# Mutating an antibody against a DUF433 domain-containing protein

The target was a DUF433 domain-containing protein: MDTSIEKQHVVKTPSTCGGKARIAGHRIRVQDIVLWNEEGRSPEEIVGEFPQLSLADVHAALAYYFDHRDEIDAEIRADAEL

The starting antibody Fv, with each chain numbered sequentially: VH: EVQLVQSGAEVKKPGSSVKVSCKASGGTSNTYAISWVRQAPGQGLEWMGGIYPMYLITNYAQKFQGRVTITADESTSTAYMELSSLRSEDTAVYYCARDSFLLRSKVDASWGQGTLVTVSS VL: NFMLTQPHSVSESPGKTVTISCTRSSGSIDKGYLYWYQQRPGSAPTTVIYRGDKRPSGVPDRFSGSIDSSSNSASLTISGLKTEDEADYYCQSRDISISPQVFGGGTKLTVL

Backbone model:
């Protein structure tokens, strides 16, 4: 039986960002980090723009994405259609 | 073609605070930052700080840390800069400016008209 | 932290070409974060170059920007100088790892 020992970086809160996956303590969504990274921004550049984030926050968002691609891709697609 | 419109000139006494607004109209709903830049008479441009209005995430220049508060109201597309404990050397024109640093595909290069803040007794 | 160094002033005759330099003191210059602003007397700044070498709509093509990685500098070049180009010019940049954003000290261009 595995015990989680890692800090919770990614959360969902119904009243925040429409309940979409985001960085704990911030309005930055997982989809935002994914989009910036696909635009060619490294995790270090993202933290440089948002010093309130840690590298762990950014890497956790990317890890969440790879585990939940259908969810995040659908969110990115929906925002692009607006 | 984003346009940034700032609030009007203000005259303030030392020790008081000023809050300048910057309303964006036109342009895109994509991620962008609003920066606040000031210029004392006869001097160059000085970055004070900035905000990503969509995220309400701020960055401040070290010189202004503790005296400046930058906020935004996404619903009205308006950013605010409040400078407290005013001194005579804070007399300057205060500008807002917008850009999209994180999205290479975006063009965003707009400045507000400036707001003169005069601090005198 | 880094500084951006510009010449204090430059001057040149109408019709000629001027180049204004902007040298970064430490860390590599990055054209993705390099901007040039024009400020005429009594007016707000306007952006004439963004992302090192791109012009906003409405900026004449006689304005151009370039980066020289070997000297760690950026240049604003204005060809076919006109009297209305007389203004202060500022470069601005930032680092991938750090806020704040940094302005150069400004260059006063006189067209004689």
């Amino acid at each position: 039986m595995d015990t989680s020992i890692e800090k919770q970086h990614v959360v969902k809160t119904p009243s925040t960002c429409g309940g979409k996956a985001r960085i704990a303590g911030h309005r930055i969504r997982v989809q935002d980090i994914v989009l910036w990274n696909e635009e060619g921004r490294s995790p270090e550049e993202i933290v440089g723009e948002f010093p309130q984030l840690s590298l762990a926050d950014v890497h956790a968002a990317l890890a969440y994405y790879f585990d939940h691609r259908d969810e995040i891709d659908a969110e990115i697609r929906a925002d692009a259609e607006l | 073609e984003v346009q940034l419109v700032q609030s009007g000139a203000e005259v303030k006494k030392p020790g008081s605070s000023v809050k300048v607004s910057c309303k964006a109209s036109g342009g895109t709903s994509n991620t962008y930052a609003i920066s606040w830049v000031r210029q004392a008479p006869g001097q160059g441009l000085e970055w004070m700080g900035g905000i990503y209005p969509m995220y309400l995430i701020t960055n401040y220049a070290q010189k202004f840390q503790g005296r400046v508060t930058i906020t935004a109201d996404e619903s009205t597309s308006t950013a605010y800069m409040e400078l407290s404990s005013l001194r005579s050397e804070d007399t300057a024109v205060y500008y807002c400016a917008r850009d999209s640093f994180l999205l290479r595909s975006k063009v965003d290069a707009s400045w507000g008209q400036g707001t003169l803040v005069t601090v005198s007794s | 932290n880094f500084m951006l160094t510009q010449p204090h002033s430059v001057s040149e005759s109408p019709g000629k070409t001027v180049t204004i330099s902007c040298t970064r003191s430490s860390g590599s210059i990055d054209k993705g974060y390099l901007y040039w602003y024009q400020q005429r007397p009594g007016s707000a700044p306007t952006t004439v170059i963004y992302r090192g070498d791109k012009r906003p709509s409405g900026v004449p093509d006689r304005f151009s920007g370039s980066i020289d990685s070997s000297s760690n500098s950026a240049s604003l070049t204005i060809s076919g100088l006109k009297t209305e180009d007389e203004a202060d010019y500022y470069c601005q940049s930032r680092d991938i790892s750090i806020s704040p954003q940094v302005f150069g000290g400004g260059t006063k261009l006189t067209v004689l």

Every structure and outcome described here was predicted by computation, and none came from a measurement.

Round 1. The starting design, as the first incumbent, received heavy F101L and light R94L. Heavy F101 had rested on target E49 and made a backbone hydrogen bond to target R41, while light R94 formed a salt bridge with that same glutamate. Predicted affinity fell. The variant could not be placed reliably on the target, perhaps because E49 had lost both an aromatic neighbour and a countercharge.

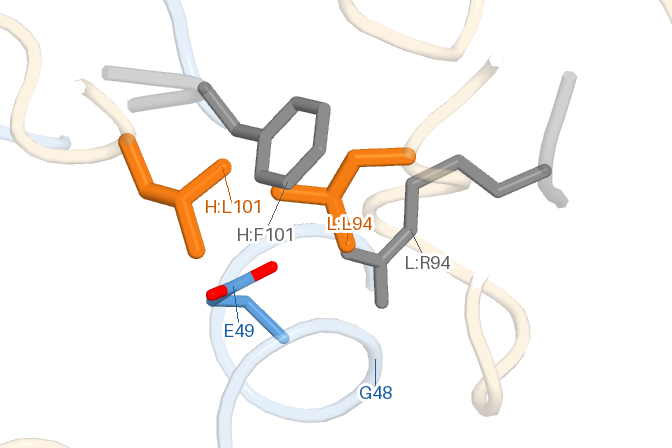
Heavy F101L and light R94L near target G48 and E49, with old side chains in gray, new ones in orange and target residues in blue. Dashes in these pictures mark polar contacts in a single prediction; the discussion ignores those that don't recur across predictions.

Round 2. Heavy N59V, F101H and L103F came together. Heavy N59 had grazed target E49, P51 and Q52, heavy F101 met target R41 and E49, and heavy L103 lay against target L35. The result was a much poorer predicted binder. Its binding geometry was uncertain, and the damage could not be assigned to any one mutation.

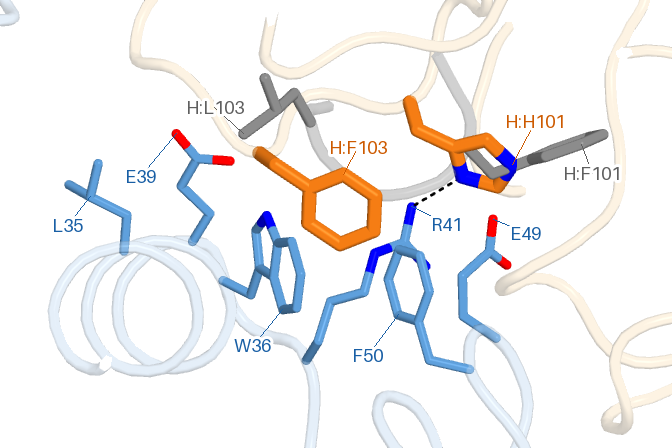
Heavy L103F and F101H with target L35, W36, E39, R41, E49 and F50.

Round 3. Next were heavy Y52H and L102K. The tyrosine had hydrogen-bonded to target E49 and leaned on F50, and the leucine sat among target W36, R41, E49 and F50. Predicted affinity fell sharply, and no dependable complex emerged. Burying a charged lysine beside aromatic rings and an arginine was probably costly, and the shorter histidine may have missed the tyrosine's hydrogen bond.

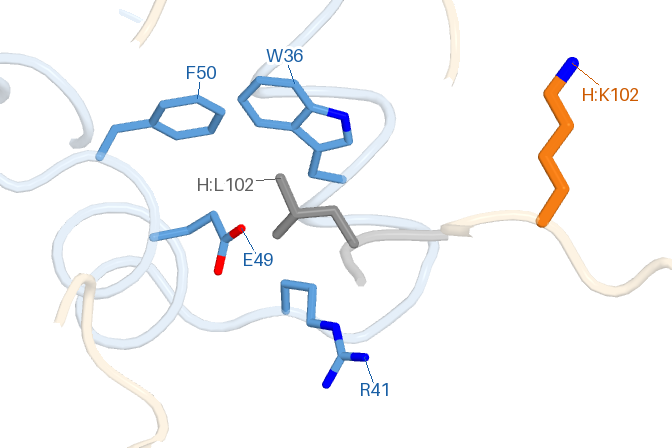
Heavy L102K, overlaid on the earlier pose, among target W36, R41, E49 and F50.

Round 4. Light I96D replaced an isoleucine that lay against target E45. This made a poorer predicted binder, with no trustworthy placement on the target. The likely cause was the exchange of a nonpolar contact for a negative charge next to a glutamate.

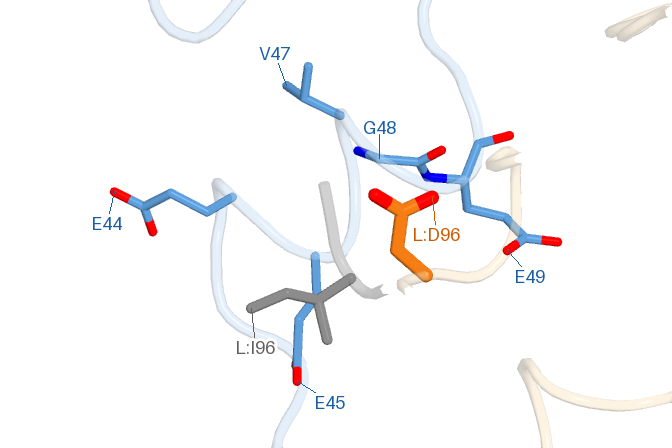
Light I96D, overlaid on the earlier pose, near target E44, E45 and E49.

Round 5. Heavy N30R and M54F were combined with light S97K. The asparagine had no consistent partner, the methionine brushed target R27, and the serine brushed target G48. Predicted affinity rose, and all three entered the incumbent. Heavy F54 made a backbone hydrogen bond to target R27, light K97 stayed marginal, and heavy R30 sat near the similarly charged target R29. The new bond may have helped, though no mutation was isolated.

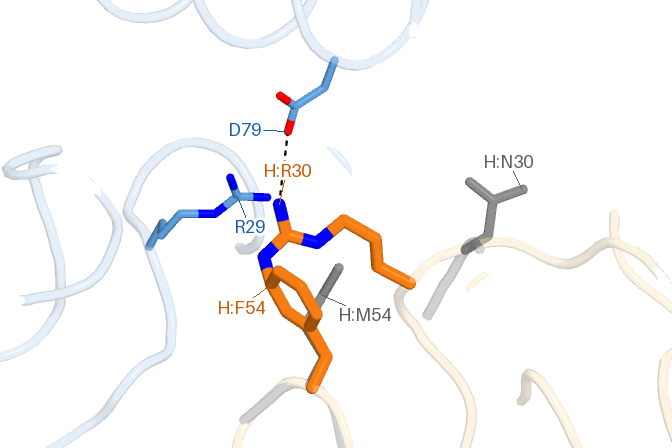
Heavy M54F and N30R with target R29 and D79.

Round 6. Heavy R30S removed the positive charge lying close to target R29. Predicted affinity fell, so the arginine stayed. The serine only skimmed target R29 and D32. These contacts did not explain the result, since separating like charges would normally help.

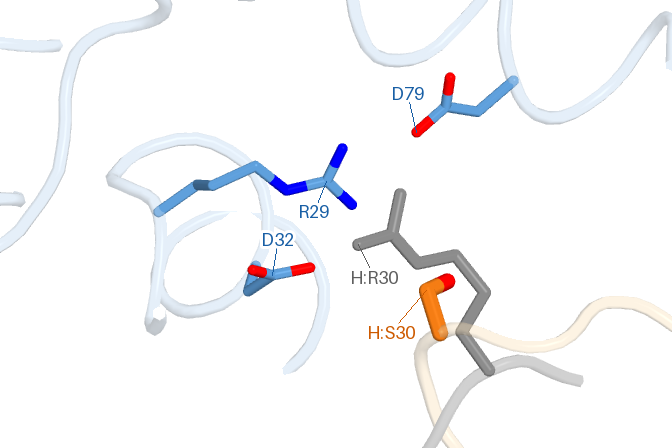
Heavy R30S near target R29, D32 and D79.

Round 7. Light Q101R altered a glutamine with no lasting contact on the target. The variant was a better predicted binder and became the incumbent. The arginine formed a salt bridge with target E49, suggesting that its length and charge suited this acidic spot. Elsewhere, light Y33 gained a hydrogen bond to target E45, and the backbones of light S99 and target G48 formed another.

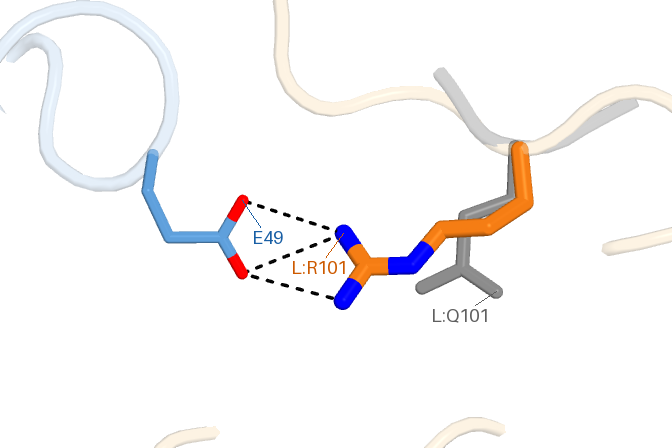
Light Q101R and target E49, with the old binder overlaid on the new pose.

Round 8. Heavy R104S was paired with light G32T. The arginine had made a backbone hydrogen bond to target E39, lain against G40 and the like-charged R41, and formed a salt bridge with E45. The glycine had just reached target R41. Predicted affinity fell. The serine bonded only to the backbone of target E39, the threonine found no regular partner, and heavy T31 lost a hydrogen bond to target W36. Giving up the arginine's reach and salt bridge plausibly contributed.

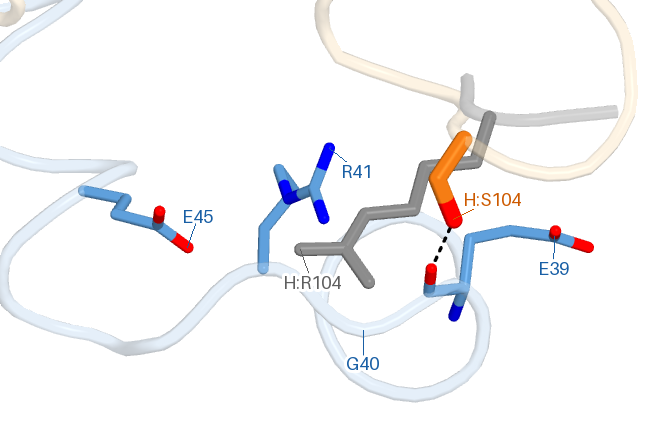
Heavy R104S beside target E39, G40, R41 and E45.

Round 9. Heavy R104K arrived with light I96D and S99G. The arginine had spanned target E39, G40, R41 and E45, the isoleucine touched target E45, and the serine shared a backbone hydrogen bond with target G48. This was a far poorer predicted binder, and its position on the target was unresolved. The aspartate had already hurt on its own, and a flexible glycine may also have loosened light CDR3.

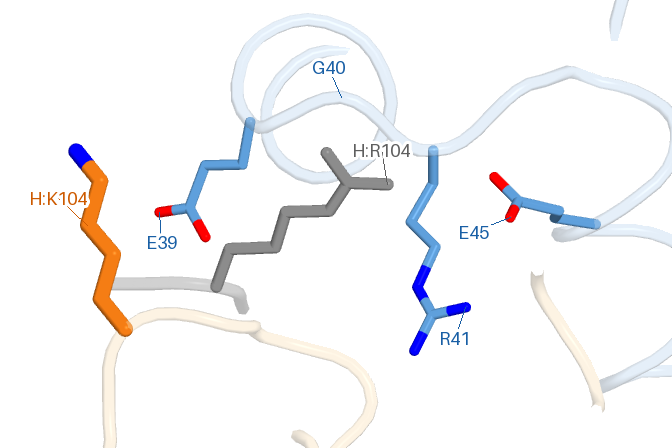
Heavy R104K with target E39, G40, R41 and E45.

Round 10. Heavy R30S and F101L were tried together. The arginine had been near target R29, while the phenylalanine pressed on target R41 and E49. Predicted affinity fell. The leucine kept the backbone hydrogen bond to target R41 but lost the ring's packing, and heavy T31 came away from target W36. Reduced packing may have mattered, although heavy R30S had been harmful alone.

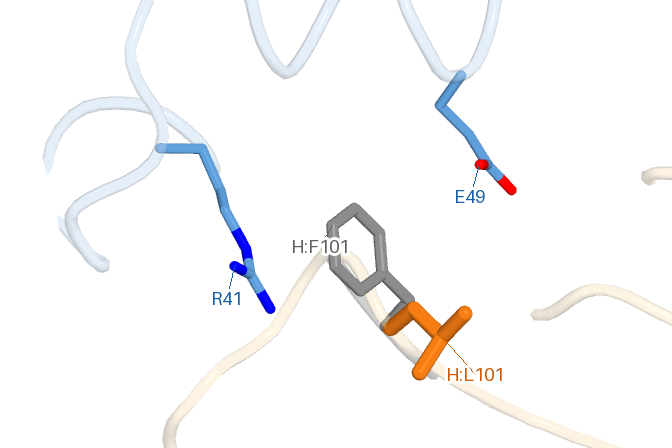
Heavy F101L beside target R41 and E49.

Round 11. Heavy Y55V changed a tyrosine that nestled among target R27, I28, D32, W36 and F50 and hydrogen-bonded to D32. Predicted affinity fell steeply, leaving no credible bound arrangement. Valine has neither a broad ring nor a hydroxyl, so it probably could replace neither the packing nor the bond.

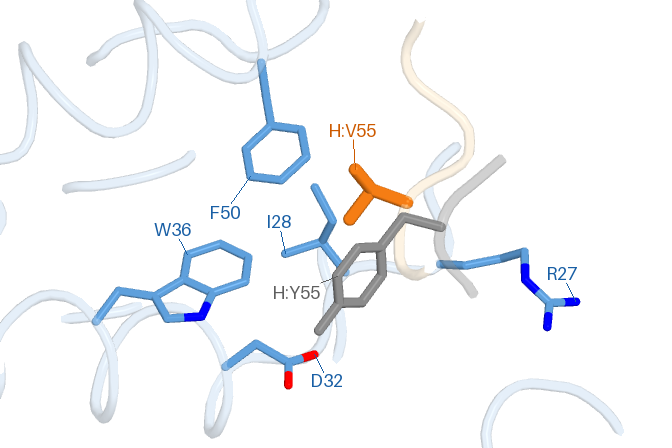
Heavy Y55V, overlaid on the earlier pose, among target R27, I28, D32, W36 and F50.

Round 12. Light Y33L exchanged a tyrosine that both rested on target E45 and hydrogen-bonded to it. The design became a poorer predicted binder. Leucine hardly reached the glutamate, presumably because its side chain is shorter and has no hydrogen bond donor to offer.

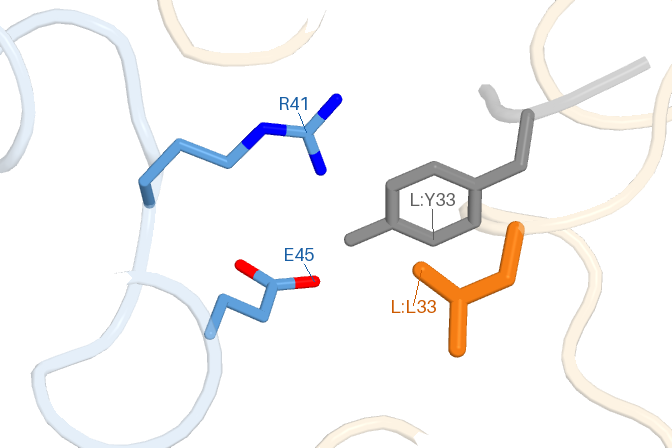
Light Y33L near target R41 and E45.

Round 13. Heavy L56Y and R104N were joined by light I96R. The leucine had touched target R27, the arginine target E39, G40, R41 and E45, and the isoleucine target E45. Predicted affinity fell. Heavy Y56 still met target R27, and light R96 gained a salt bridge with target E45, but heavy N104 held only target E39. Light D30 also ended up near target E45. That repulsion and the lost arginine contacts may have outweighed the new bridge.

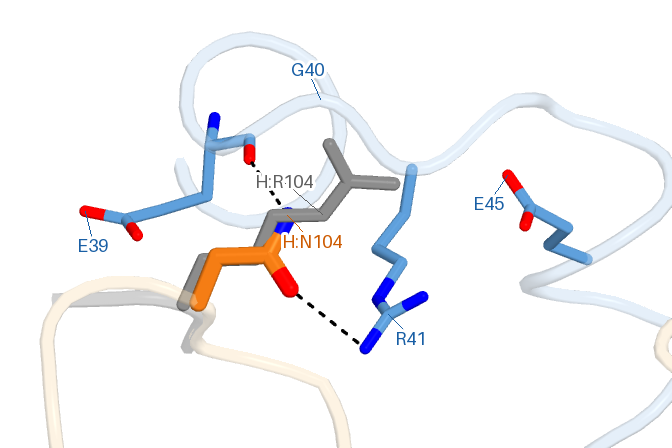
Heavy R104N beside target E39, G40, R41 and E45.

Round 14. Heavy R104Y was made alone, replacing the arginine that lay along target G40 and R41 and bridged to E45. It gave a poorer predicted binder. Only the backbone hydrogen bond to target E39 survived, suggesting that aromatic bulk was no substitute for a flexible, positive side chain.

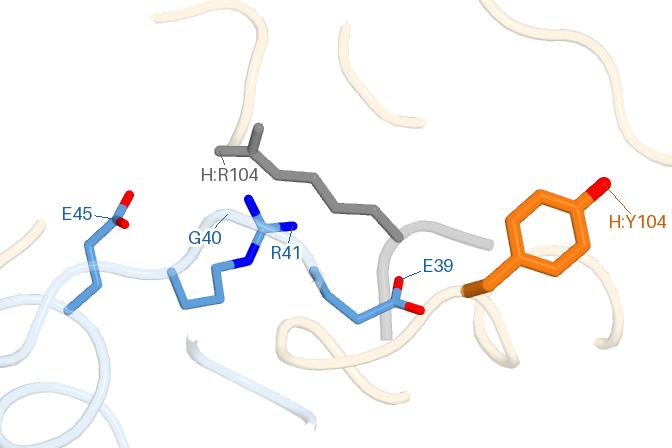
Heavy R104Y with target E39, G40, R41 and E45.

Round 15. Heavy L56E was coupled with light I98T. The leucine had leaned on target R27, and the isoleucine had grazed target G48. Predicted affinity rose, and both mutations were carried forward. The glutamate kept the contact with target R27 and added a salt bridge, while the threonine remained peripheral. Heavy F101 gained packing on target W36, I46 and F50, although heavy T31 left target W36 and heavy E74 lost its own bridge to target R27. The new charge pair and the shifted packing were both plausible causes, and neither mutation was tested alone.

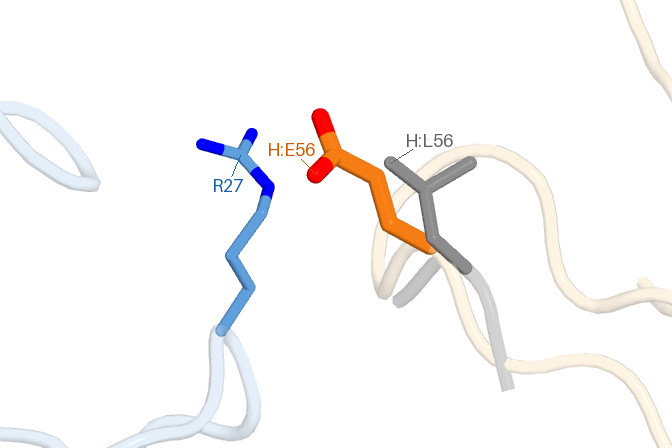
Heavy L56E beside target R27.

Round 16. Heavy F54W enlarged a residue that lay against target R29 and made a backbone hydrogen bond to target R27. Predicted affinity fell. The bond persisted but the packing disappeared, perhaps because the larger ring system could not sit the same way.

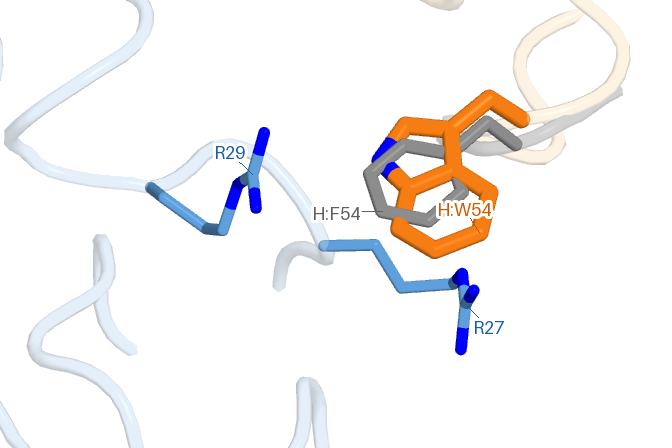
Heavy F54W with target R27 and R29.

Round 17. Heavy R104K with light I96D and S99G returned on the newer incumbent. Here the arginine touched only target E39, the isoleucine lay on target E44 and E45, and the serine hydrogen-bonded to the backbone of target G48. The combination was a poorer predicted binder. The lysine formed a salt bridge with target E39, but the aspartate lost contact and the glycine lost the hydrogen bond. The light chain losses probably exceeded any gain.

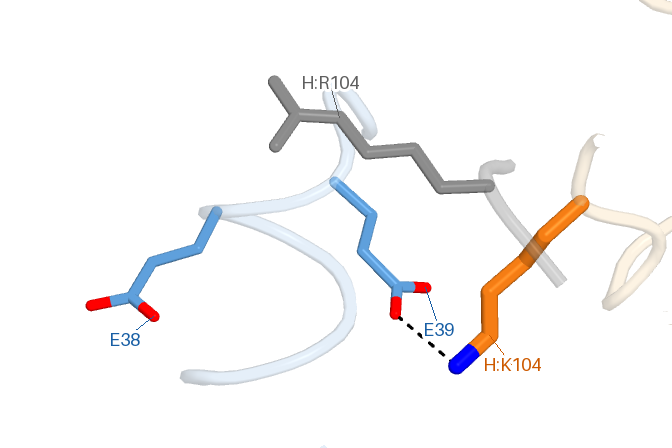
Heavy R104K near target E38 and E39.

Round 18. Heavy F101P was made with light L34V and I96D. The phenylalanine had contacted target W36, R41, I46, E49 and F50, the leucine had no stable target partner, and the isoleucine touched target E44 and E45. Predicted affinity fell. Proline retained only target R41 and E49, and neither new light residue engaged the target. Heavy L102 shifted from target L35 toward R41, E49 and F50, apparently without making up for the losses.

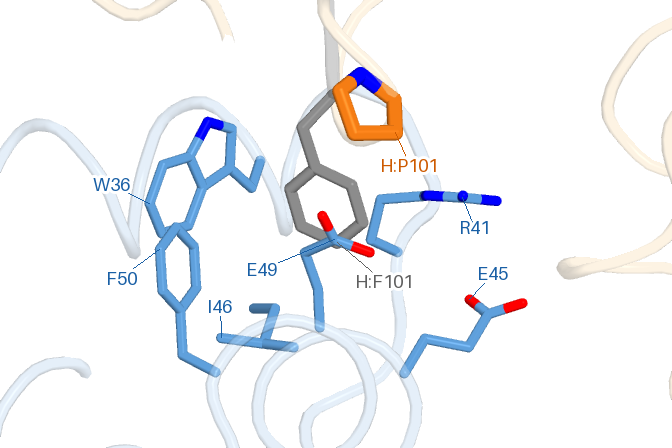
Heavy F101P among target W36, R41, E45, I46, E49 and F50.

The best design was the incumbent from round 15, a far better predicted binder than the start. It carried heavy N30R, M54F and L56E with light S97K, I98T and Q101R.

Its sequence: VH: EVQLVQSGAEVKKPGSSVKVSCKASGGTSRTYAISWVRQAPGQGLEWMGGIYPFYEITNYAQKFQGRVTITADESTSTAYMELSSLRSEDTAVYYCARDSFLLRSKVDASWGQGTLVTVSS VL: NFMLTQPHSVSESPGKTVTISCTRSSGSIDKGYLYWYQQRPGSAPTTVIYRGDKRPSGVPDRFSGSIDSSSNSASLTISGLKTEDEADYYCQSRDIKTSPRVFGGGTKLTVL

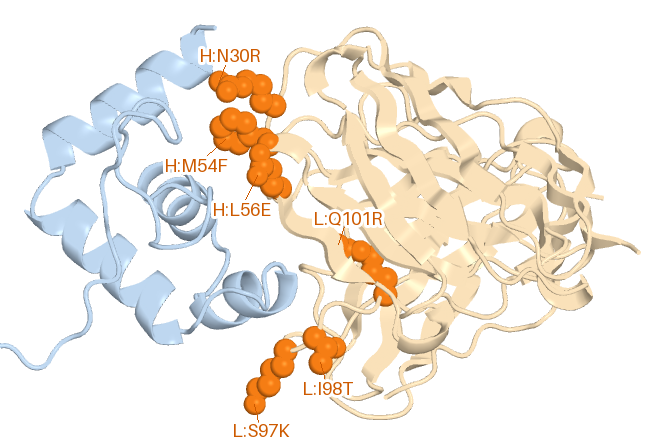
The final complex, with the target in pale blue, the binder in pale orange and side chains that differ from the start as orange spheres.

Against this target, the predictions favored aromatic side chains on the patch around W36 and F50. Heavy Y55 had the clearest support, combining broad packing with a hydrogen bond to target D32. Heavy Y52, F101 and the nonpolar L102 shared that surface, though they were only ever mutated alongside other positions.

Around the patch, the predictions favored complementary charges and hydrogen bonds: arginines at light 94 and 101 for target E49, tyrosine at light 33 for target E45, and probably glutamate at heavy 56 for target R27. Arginine also beat tyrosine at heavy 104 and, for unclear reasons, serine at heavy 30, while phenylalanine suited heavy 54 better than tryptophan. The changes to avoid, by these predictions, were shrinking the central aromatics, placing aspartate at light 96 beside target E44 and E45, and, less certainly, putting a positive charge at heavy 102.